The target was a phosphoesterase from an unclassified Methanolinea, or possibly one domain of that protein, with the sequence: MLLGIMGDSHDHLPNLDKAVHEMNECSVDLILHTGDFISPFTIPALAKCDSRVIGVFGNNDGDRAMLTGKCKESGTVEIQGNFVDFCEGGWRVALLHGHEQKILADLIESGLFDLVVHGHTHKKALFRTGETLVLNPGEICGYLTGDATVATVDMRTKDARFINL

The starting binder was a nanobody of 123 residues, numbered sequentially along its chain, with the sequence: QVQLVESGGGLVQAGGSLRLSCAASGSIPRFIYMGWYRQAPGKERELVAAINRYGEIDYADSVKGRFTISRDNAKNTVYLQMNSLKPEDTAVYYCNFAGIRPGEDYVEHVSYWGKGTPVTVSS

The site combined helical residues of the target (L13, P14, P40, F41, M66 and K70) with loop residues, including H10, D11, I38, N60, D63, Y143 and L144. At the outset, the binder's Y33 in CDR1 and several CDR2 residues surrounded the target's F41, while CDR3 lay against H10, I38, N60, Y143 and L144. All structures were generated by a model, and all effects on binding were predicted from them without measurement. Each trial was made on, and compared with, the best design so far, called the working design.

The first trial changed D to G at position 105, in CDR3, and left predicted affinity essentially unchanged. Aspartate and glycine alike only grazed the target's L144, so the carboxylate appeared to contribute little. The starting sequence remained the working design.

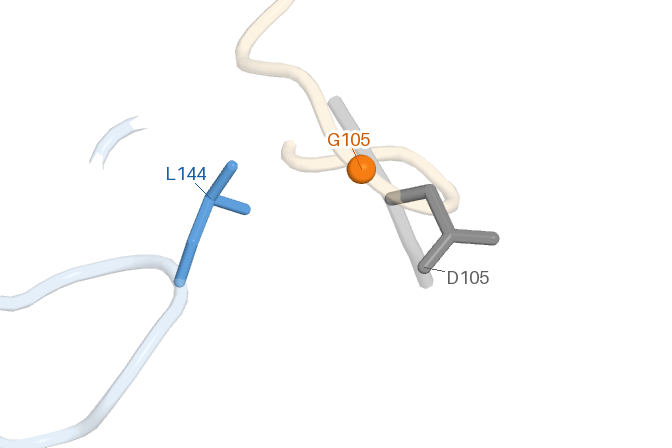
D to G at position 105 beside the target's L144, with the old side chain in gray, the new one in orange and target residues in blue. The close-ups each come from a single predicted structure, whose polar contacts are dashed; a bond that most other predictions lack is treated as absent in the text.

Trial 2 changed P to I at position 102, also in CDR3, and predicted affinity increased greatly. The proline had made no consistent contact, whereas isoleucine lay against the target's Y143, a natural pairing of an aliphatic side chain with an aromatic ring. The binder's V107 and H109 also gained backbone hydrogen bonds to the target's N60, and its Y33 reached P40, although its Y37 left M66. Removing the proline's constraint may have let the loop settle more closely. This variant became the working design.

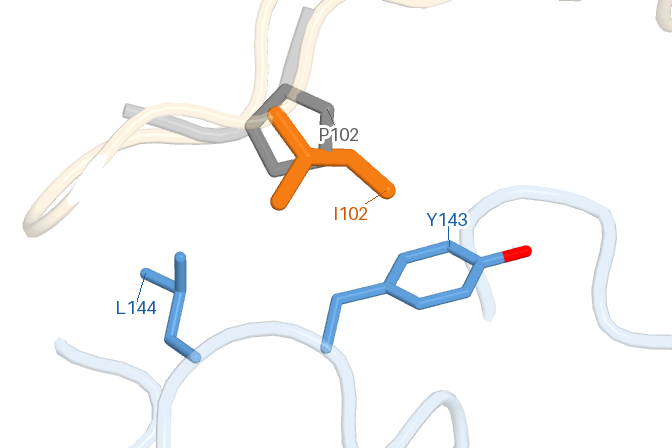
P to I at position 102, with the target's Y143 and L144.

In trial 3, I to L at position 57, in CDR2, made the nanobody neither more nor less likely to bind, by the model. Both isomers sat at the fringe of the target's F41, where branching seemed to matter little. A hydrogen bond appeared between the binder's R53 and the target's Y143 without evident benefit, and the change was not kept.

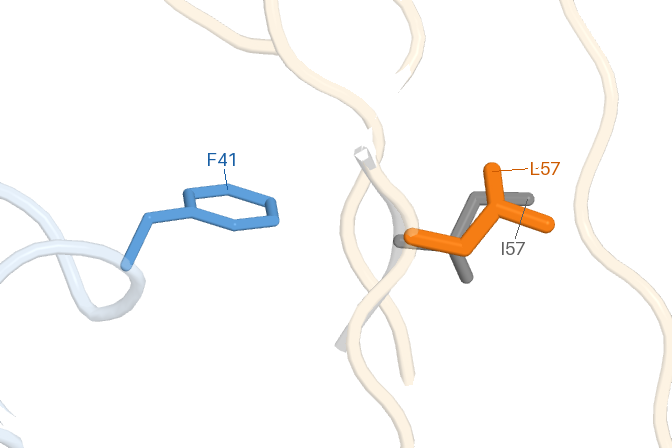
I to L at position 57, with the target's F41.

With I to S at position 100, in CDR3, predicted affinity decreased in trial 4. Isoleucine had rested against the target's Y143, and the small, polar serine made no lasting contact, probably leaving that ring less well covered. The binder's H109 also lost the target's H10, and its V107 lost H122. New contacts, including those from the binder's R30 to Y143, did not compensate, and I100 stayed.

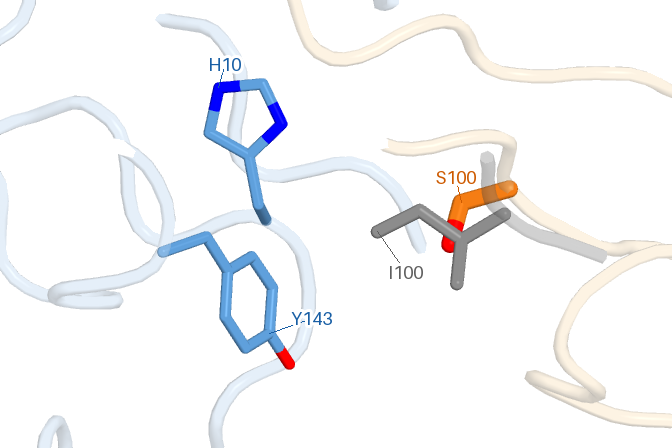
I to S at position 100, with the target's H10 and Y143.

Trial 5 combined R to S at position 53, in CDR2, with D to G at position 105, and the variant was less likely to bind, by the model. Arginine had brushed the target's Y143, which serine failed to reach, while position 105 stayed marginal to L144. Since the glycine alone had been neutral in the starting design, losing the long, charged arginine was the likelier cause, although its slight contact explained little. Neither change was retained.

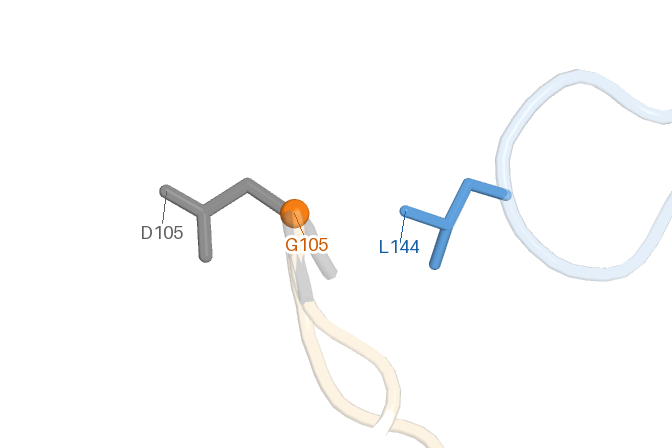
D to G at position 105, one of the two changes in this trial, with the target's L144.

Changing H to Y at position 109, in CDR3, left predicted affinity about level in trial 6. Tyrosine kept the contacts with the target's I38 and N60, including the backbone hydrogen bond, but exchanged the histidine's hydrogen bond and packing with H10 for contact with G62. Elsewhere, the binder's Y33 gained a hydrogen bond to the target's D63. Gains and losses may have balanced, and the working design kept histidine.

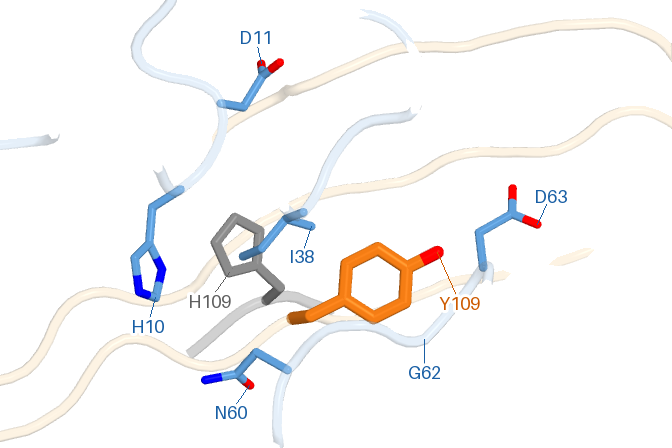
H to Y at position 109, with target residues including H10, I38, N60 and G62.

Trial 7 introduced A to W at position 50, in CDR2, and predicted affinity fell. Alanine had touched only the target's F41, while tryptophan reached P40 and M66 as well. At the same time, the binder's H109 lost its hold on the target's H10. The large double ring may have been too bulky to fit without shifting the nanobody, so that broader contact did not mean a better fit. Alanine was retained.

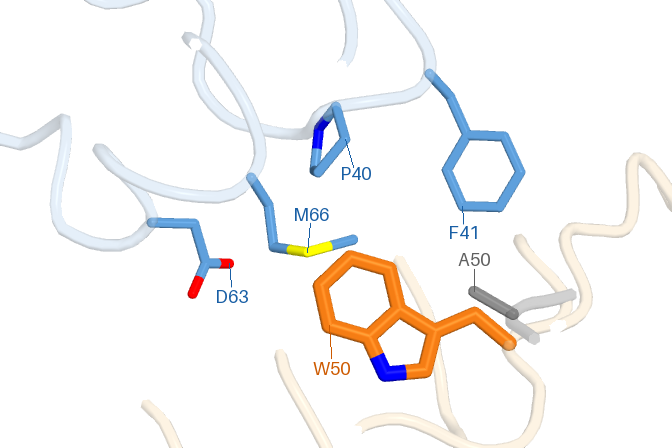
A to W at position 50, with the target's P40, F41, D63 and M66.

In trial 8, I to Y at position 100 made the nanobody less likely to bind, by the model. Tyrosine still met the target's Y143, and the binder's R53 gained hydrogen bonds to Y143 and the backbone of D11, although V107 lost the target's H122. These contacts did not clearly account for the decline. Taken with the serine result, it suggested that the position preferred the moderate size and aliphatic shape of isoleucine, which was kept.

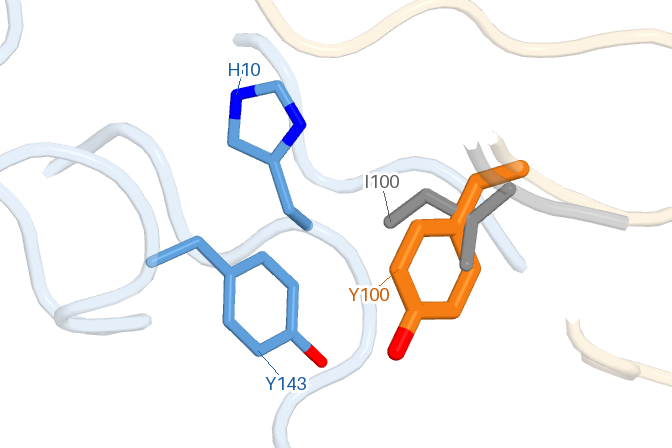
I to Y at position 100, with the target's H10 and Y143.

Trial 9 paired I to V at position 32, in CDR1, with V to I at position 107, in CDR3, and predicted affinity hardly moved. The shorter residue at 32 still touched the target's D11. The longer one at 107 kept H10, Y143 and L144 but lost H122, and the backbone hydrogen bonds from both 107 and 109 to the target's N60 disappeared. The changes could have been individually neutral or could have offset each other, and the pair was set aside.

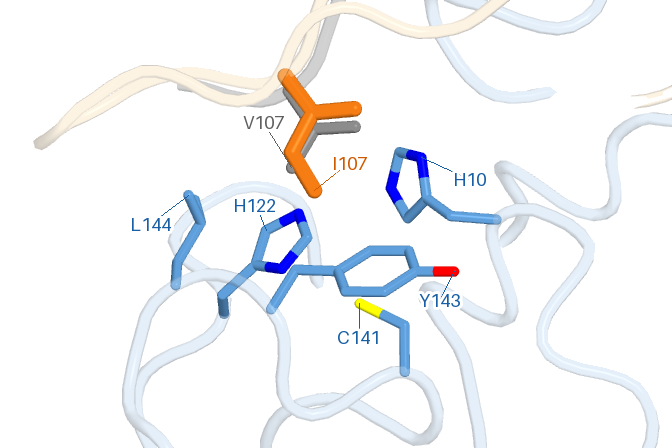
V to I at position 107, one of the two changes in this trial, with the target's H10, H122, C141, Y143 and L144.

Two CDR2 changes, A to L at position 50 and Y to V at position 54, lowered predicted affinity in trial 10. Leucine, like alanine, contacted only the target's F41. Valine gave up the contacts that tyrosine had made with the target's L13 and P14. Uncovering this nonpolar patch was a plausible cause, but crowding by the leucine could not be excluded. Both changes were dropped.

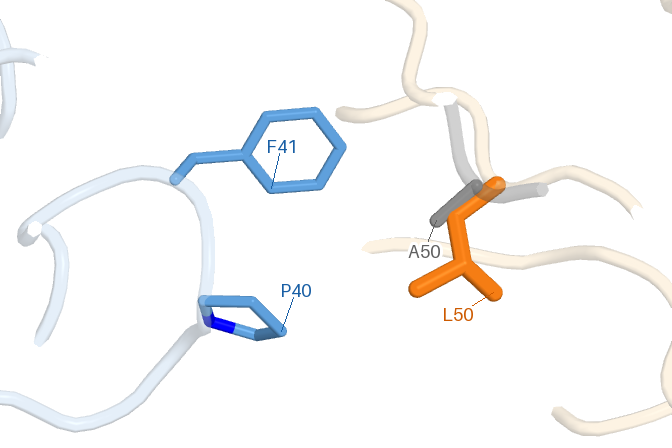
A to L at position 50, one of the two changes in this trial, with the target's P40 and F41.

Trial 11 changed Y to L at position 54, and the variant was about as likely to bind as the working design, by the model. Leucine no longer reached the target's L13 but still rested on P14, suggesting that a nonpolar side chain of sufficient reach could stand in for the ring. Tyrosine remained in the working design.

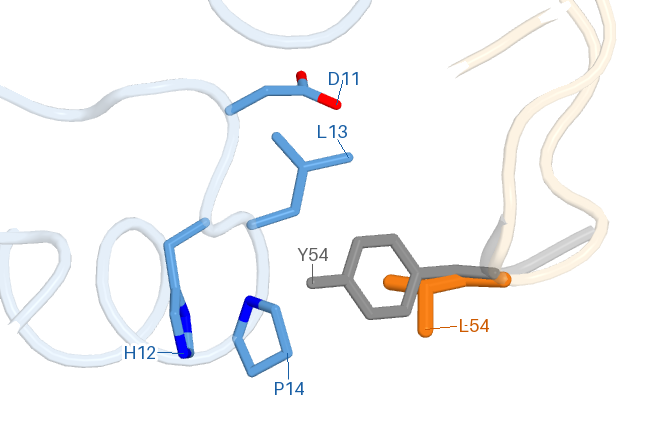
Y to L at position 54, with the target's D11, H12, L13 and P14.

Predicted affinity decreased in trial 12, which changed E to Y at position 56, in CDR2. Glutamate had lain against the target's F41, and tyrosine kept that contact while adding L13, but the binder's Y33 lost the target's P40. The rigid ring may have disturbed the packing around F41, although the contacts alone did not settle this. Glutamate was kept.

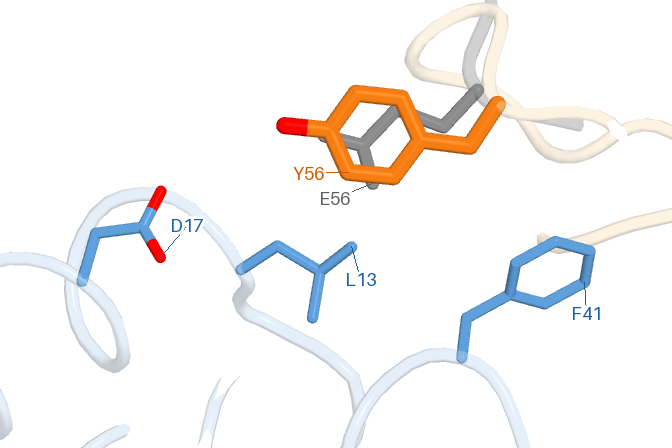
E to Y at position 56, with the target's L13, D17 and F41.

In trial 13, Y to F at position 106, in CDR3, had no appreciable effect on predicted affinity. Either ring only skimmed the target's L144, and the tyrosine hydroxyl seemed dispensable. The working design was left as it was.

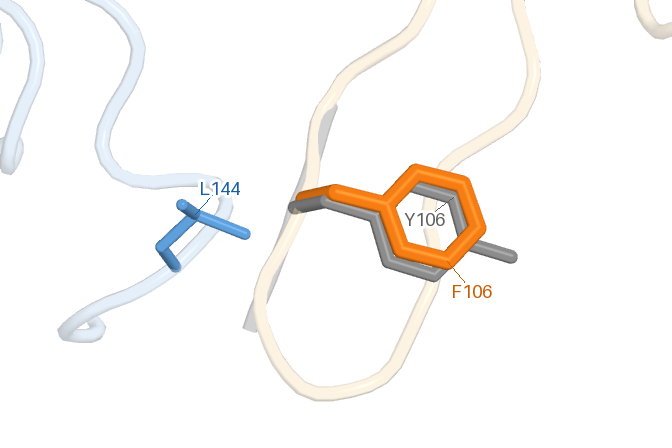
Y to F at position 106, with the target's L144.

Trial 14 changed Y to W at position 59, in CDR2, and predicted affinity held steady. Neither residue engaged the target consistently, which probably explained the tolerance for a larger ring. Some contacts shifted elsewhere, including a new hydrogen bond from the binder's Y33 to the target's D63, but the change was not adopted.

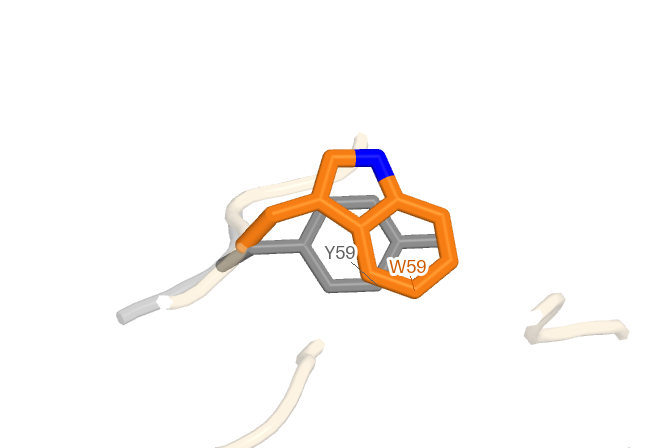
Y to W at position 59, with no target residue near enough to be drawn.

After Y to F at position 33, in CDR1, the nanobody of trial 15 was just about as likely to bind, by the model. Phenylalanine preserved the contacts with the target's S39, P40 and F41, implying that the ring did the work here and the hydroxyl added little. The working design retained tyrosine.

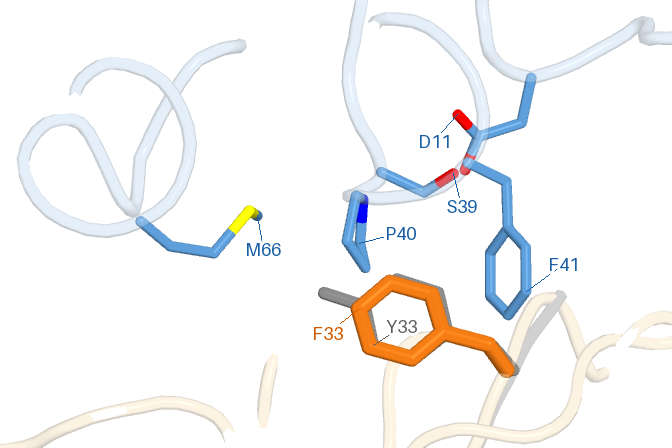
Y to F at position 33, with the target's D11, S39, P40, F41 and M66.

Trial 16 combined R to N at position 30, in CDR1, with V to I at position 107, and predicted affinity increased. Arginine had grazed the target's Y143, whereas asparagine stayed clear of the target. Isoleucine kept H10, Y143, L144 and the backbone hydrogen bond to N60, losing H122. The binder's R53 gained a salt bridge and a backbone hydrogen bond with the target's D11, and its Y33 bonded to D63, while its H109 left H10. Removing a nearby positive charge may have helped R53 pair with D11, but neither change was tested alone, so the gain belonged to the pair. Both were carried forward.

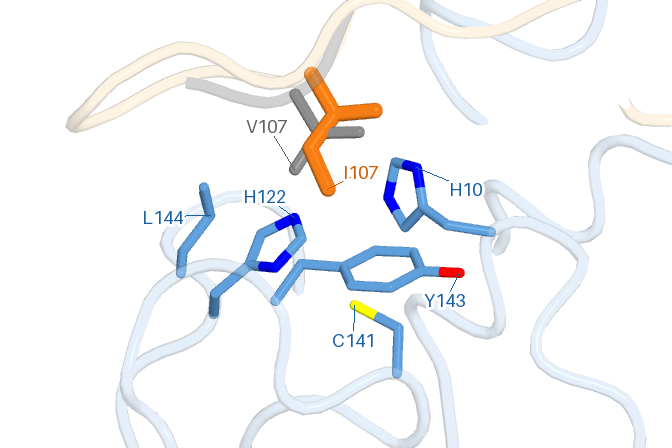
V to I at position 107, made together with the change at position 30, with the target's H10, H122, C141, Y143 and L144.

On this new working design, A to Y at position 50 left predicted affinity much the same in trial 17. Tyrosine kept the target's F41 and added M66, with no contacts lost elsewhere. Its single ring was apparently easier to accommodate than tryptophan had been, though the surrounding sequence now differed. The extra contact brought no advantage, and alanine stayed.

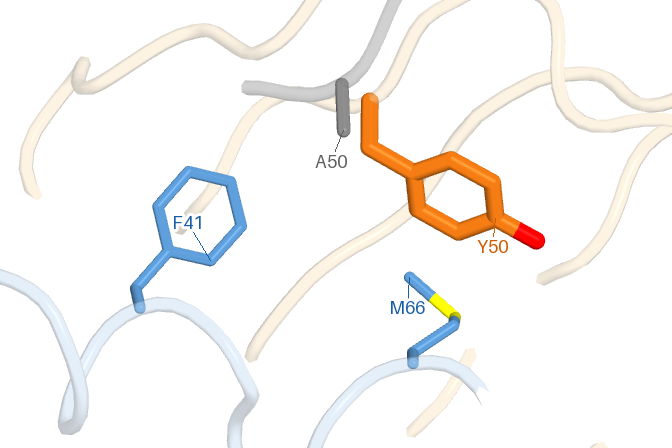
A to Y at position 50, with the target's F41 and M66.

Trial 18 changed Y to I at position 54, giving a variant less likely to bind, by the model. Tyrosine had covered the target's L13 and P14 and, in this working design, hydrogen-bonded to the backbone of D11. Isoleucine kept none of these contacts. The binder's R53 also lost its bonds to D11, and the binder's D61 came near the like-charged E73 of the target. As with valine, branching close to the backbone may have denied isoleucine the reach that leucine had. The change was discarded.

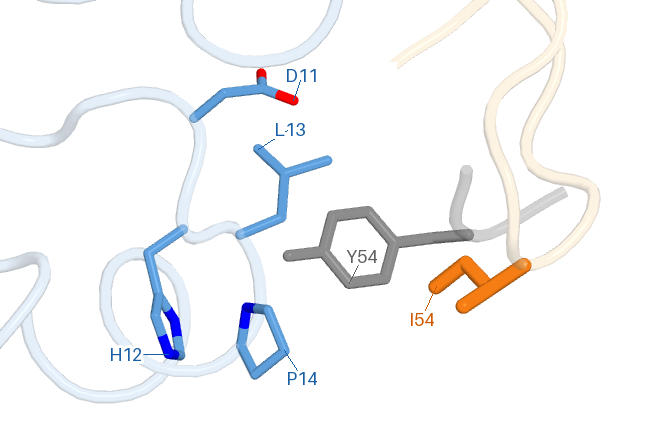
Y to I at position 54, with the target's D11, H12, L13 and P14.

The best design overall was that of trial 16, carrying R to N at position 30, P to I at position 102 and V to I at position 107. Its interface was modelled with confidence, and its predicted affinity was far above that of the starting nanobody.

Its sequence was: QVQLVESGGGLVQAGGSLRLSCAASGSIPNFIYMGWYRQAPGKERELVAAINRYGEIDYADSVKGRFTISRDNAKNTVYLQMNSLKPEDTAVYYCNFAGIRIGEDYIEHVSYWGKGTPVTVSS

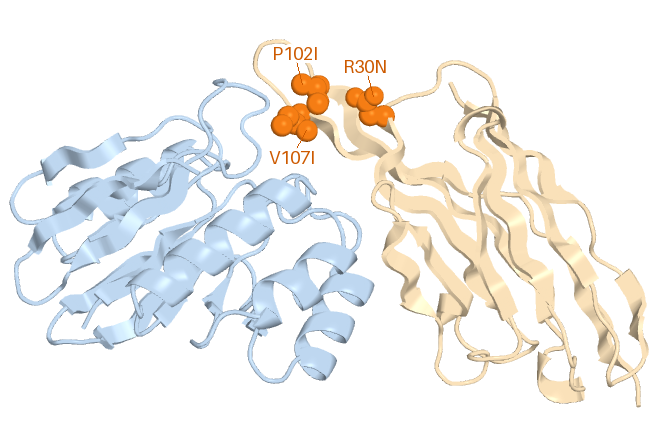
The whole final complex, with the target in pale blue, the binder in pale orange and the side chains that differ from the start as orange spheres.

Against this target, the predictions favored aliphatic side chains in CDR3 around the target's Y143 and L144: isoleucine at binder positions 100 and 102, and valine or isoleucine at 107, with backbone hydrogen bonds from 107 and 109 to the target's N60. Around the target's F41, they favored an aromatic ring at 33 and needed nothing larger than alanine at 50, alongside the binder's N52, E56 and D58, the last forming a salt bridge with the target's K70. Near the target's D11, they favored arginine at 53, in the best design accompanied by asparagine at 30, and a residue at 54 able to reach P14, either tyrosine or leucine. The peripheral positions 57, 59, 105 and 106 tolerated the changes tried but gained nothing. The predictions argued against serine or tyrosine at 100, tryptophan at 50, tyrosine at 56, isoleucine at 54 and, less certainly, valine at 54 and serine at 53.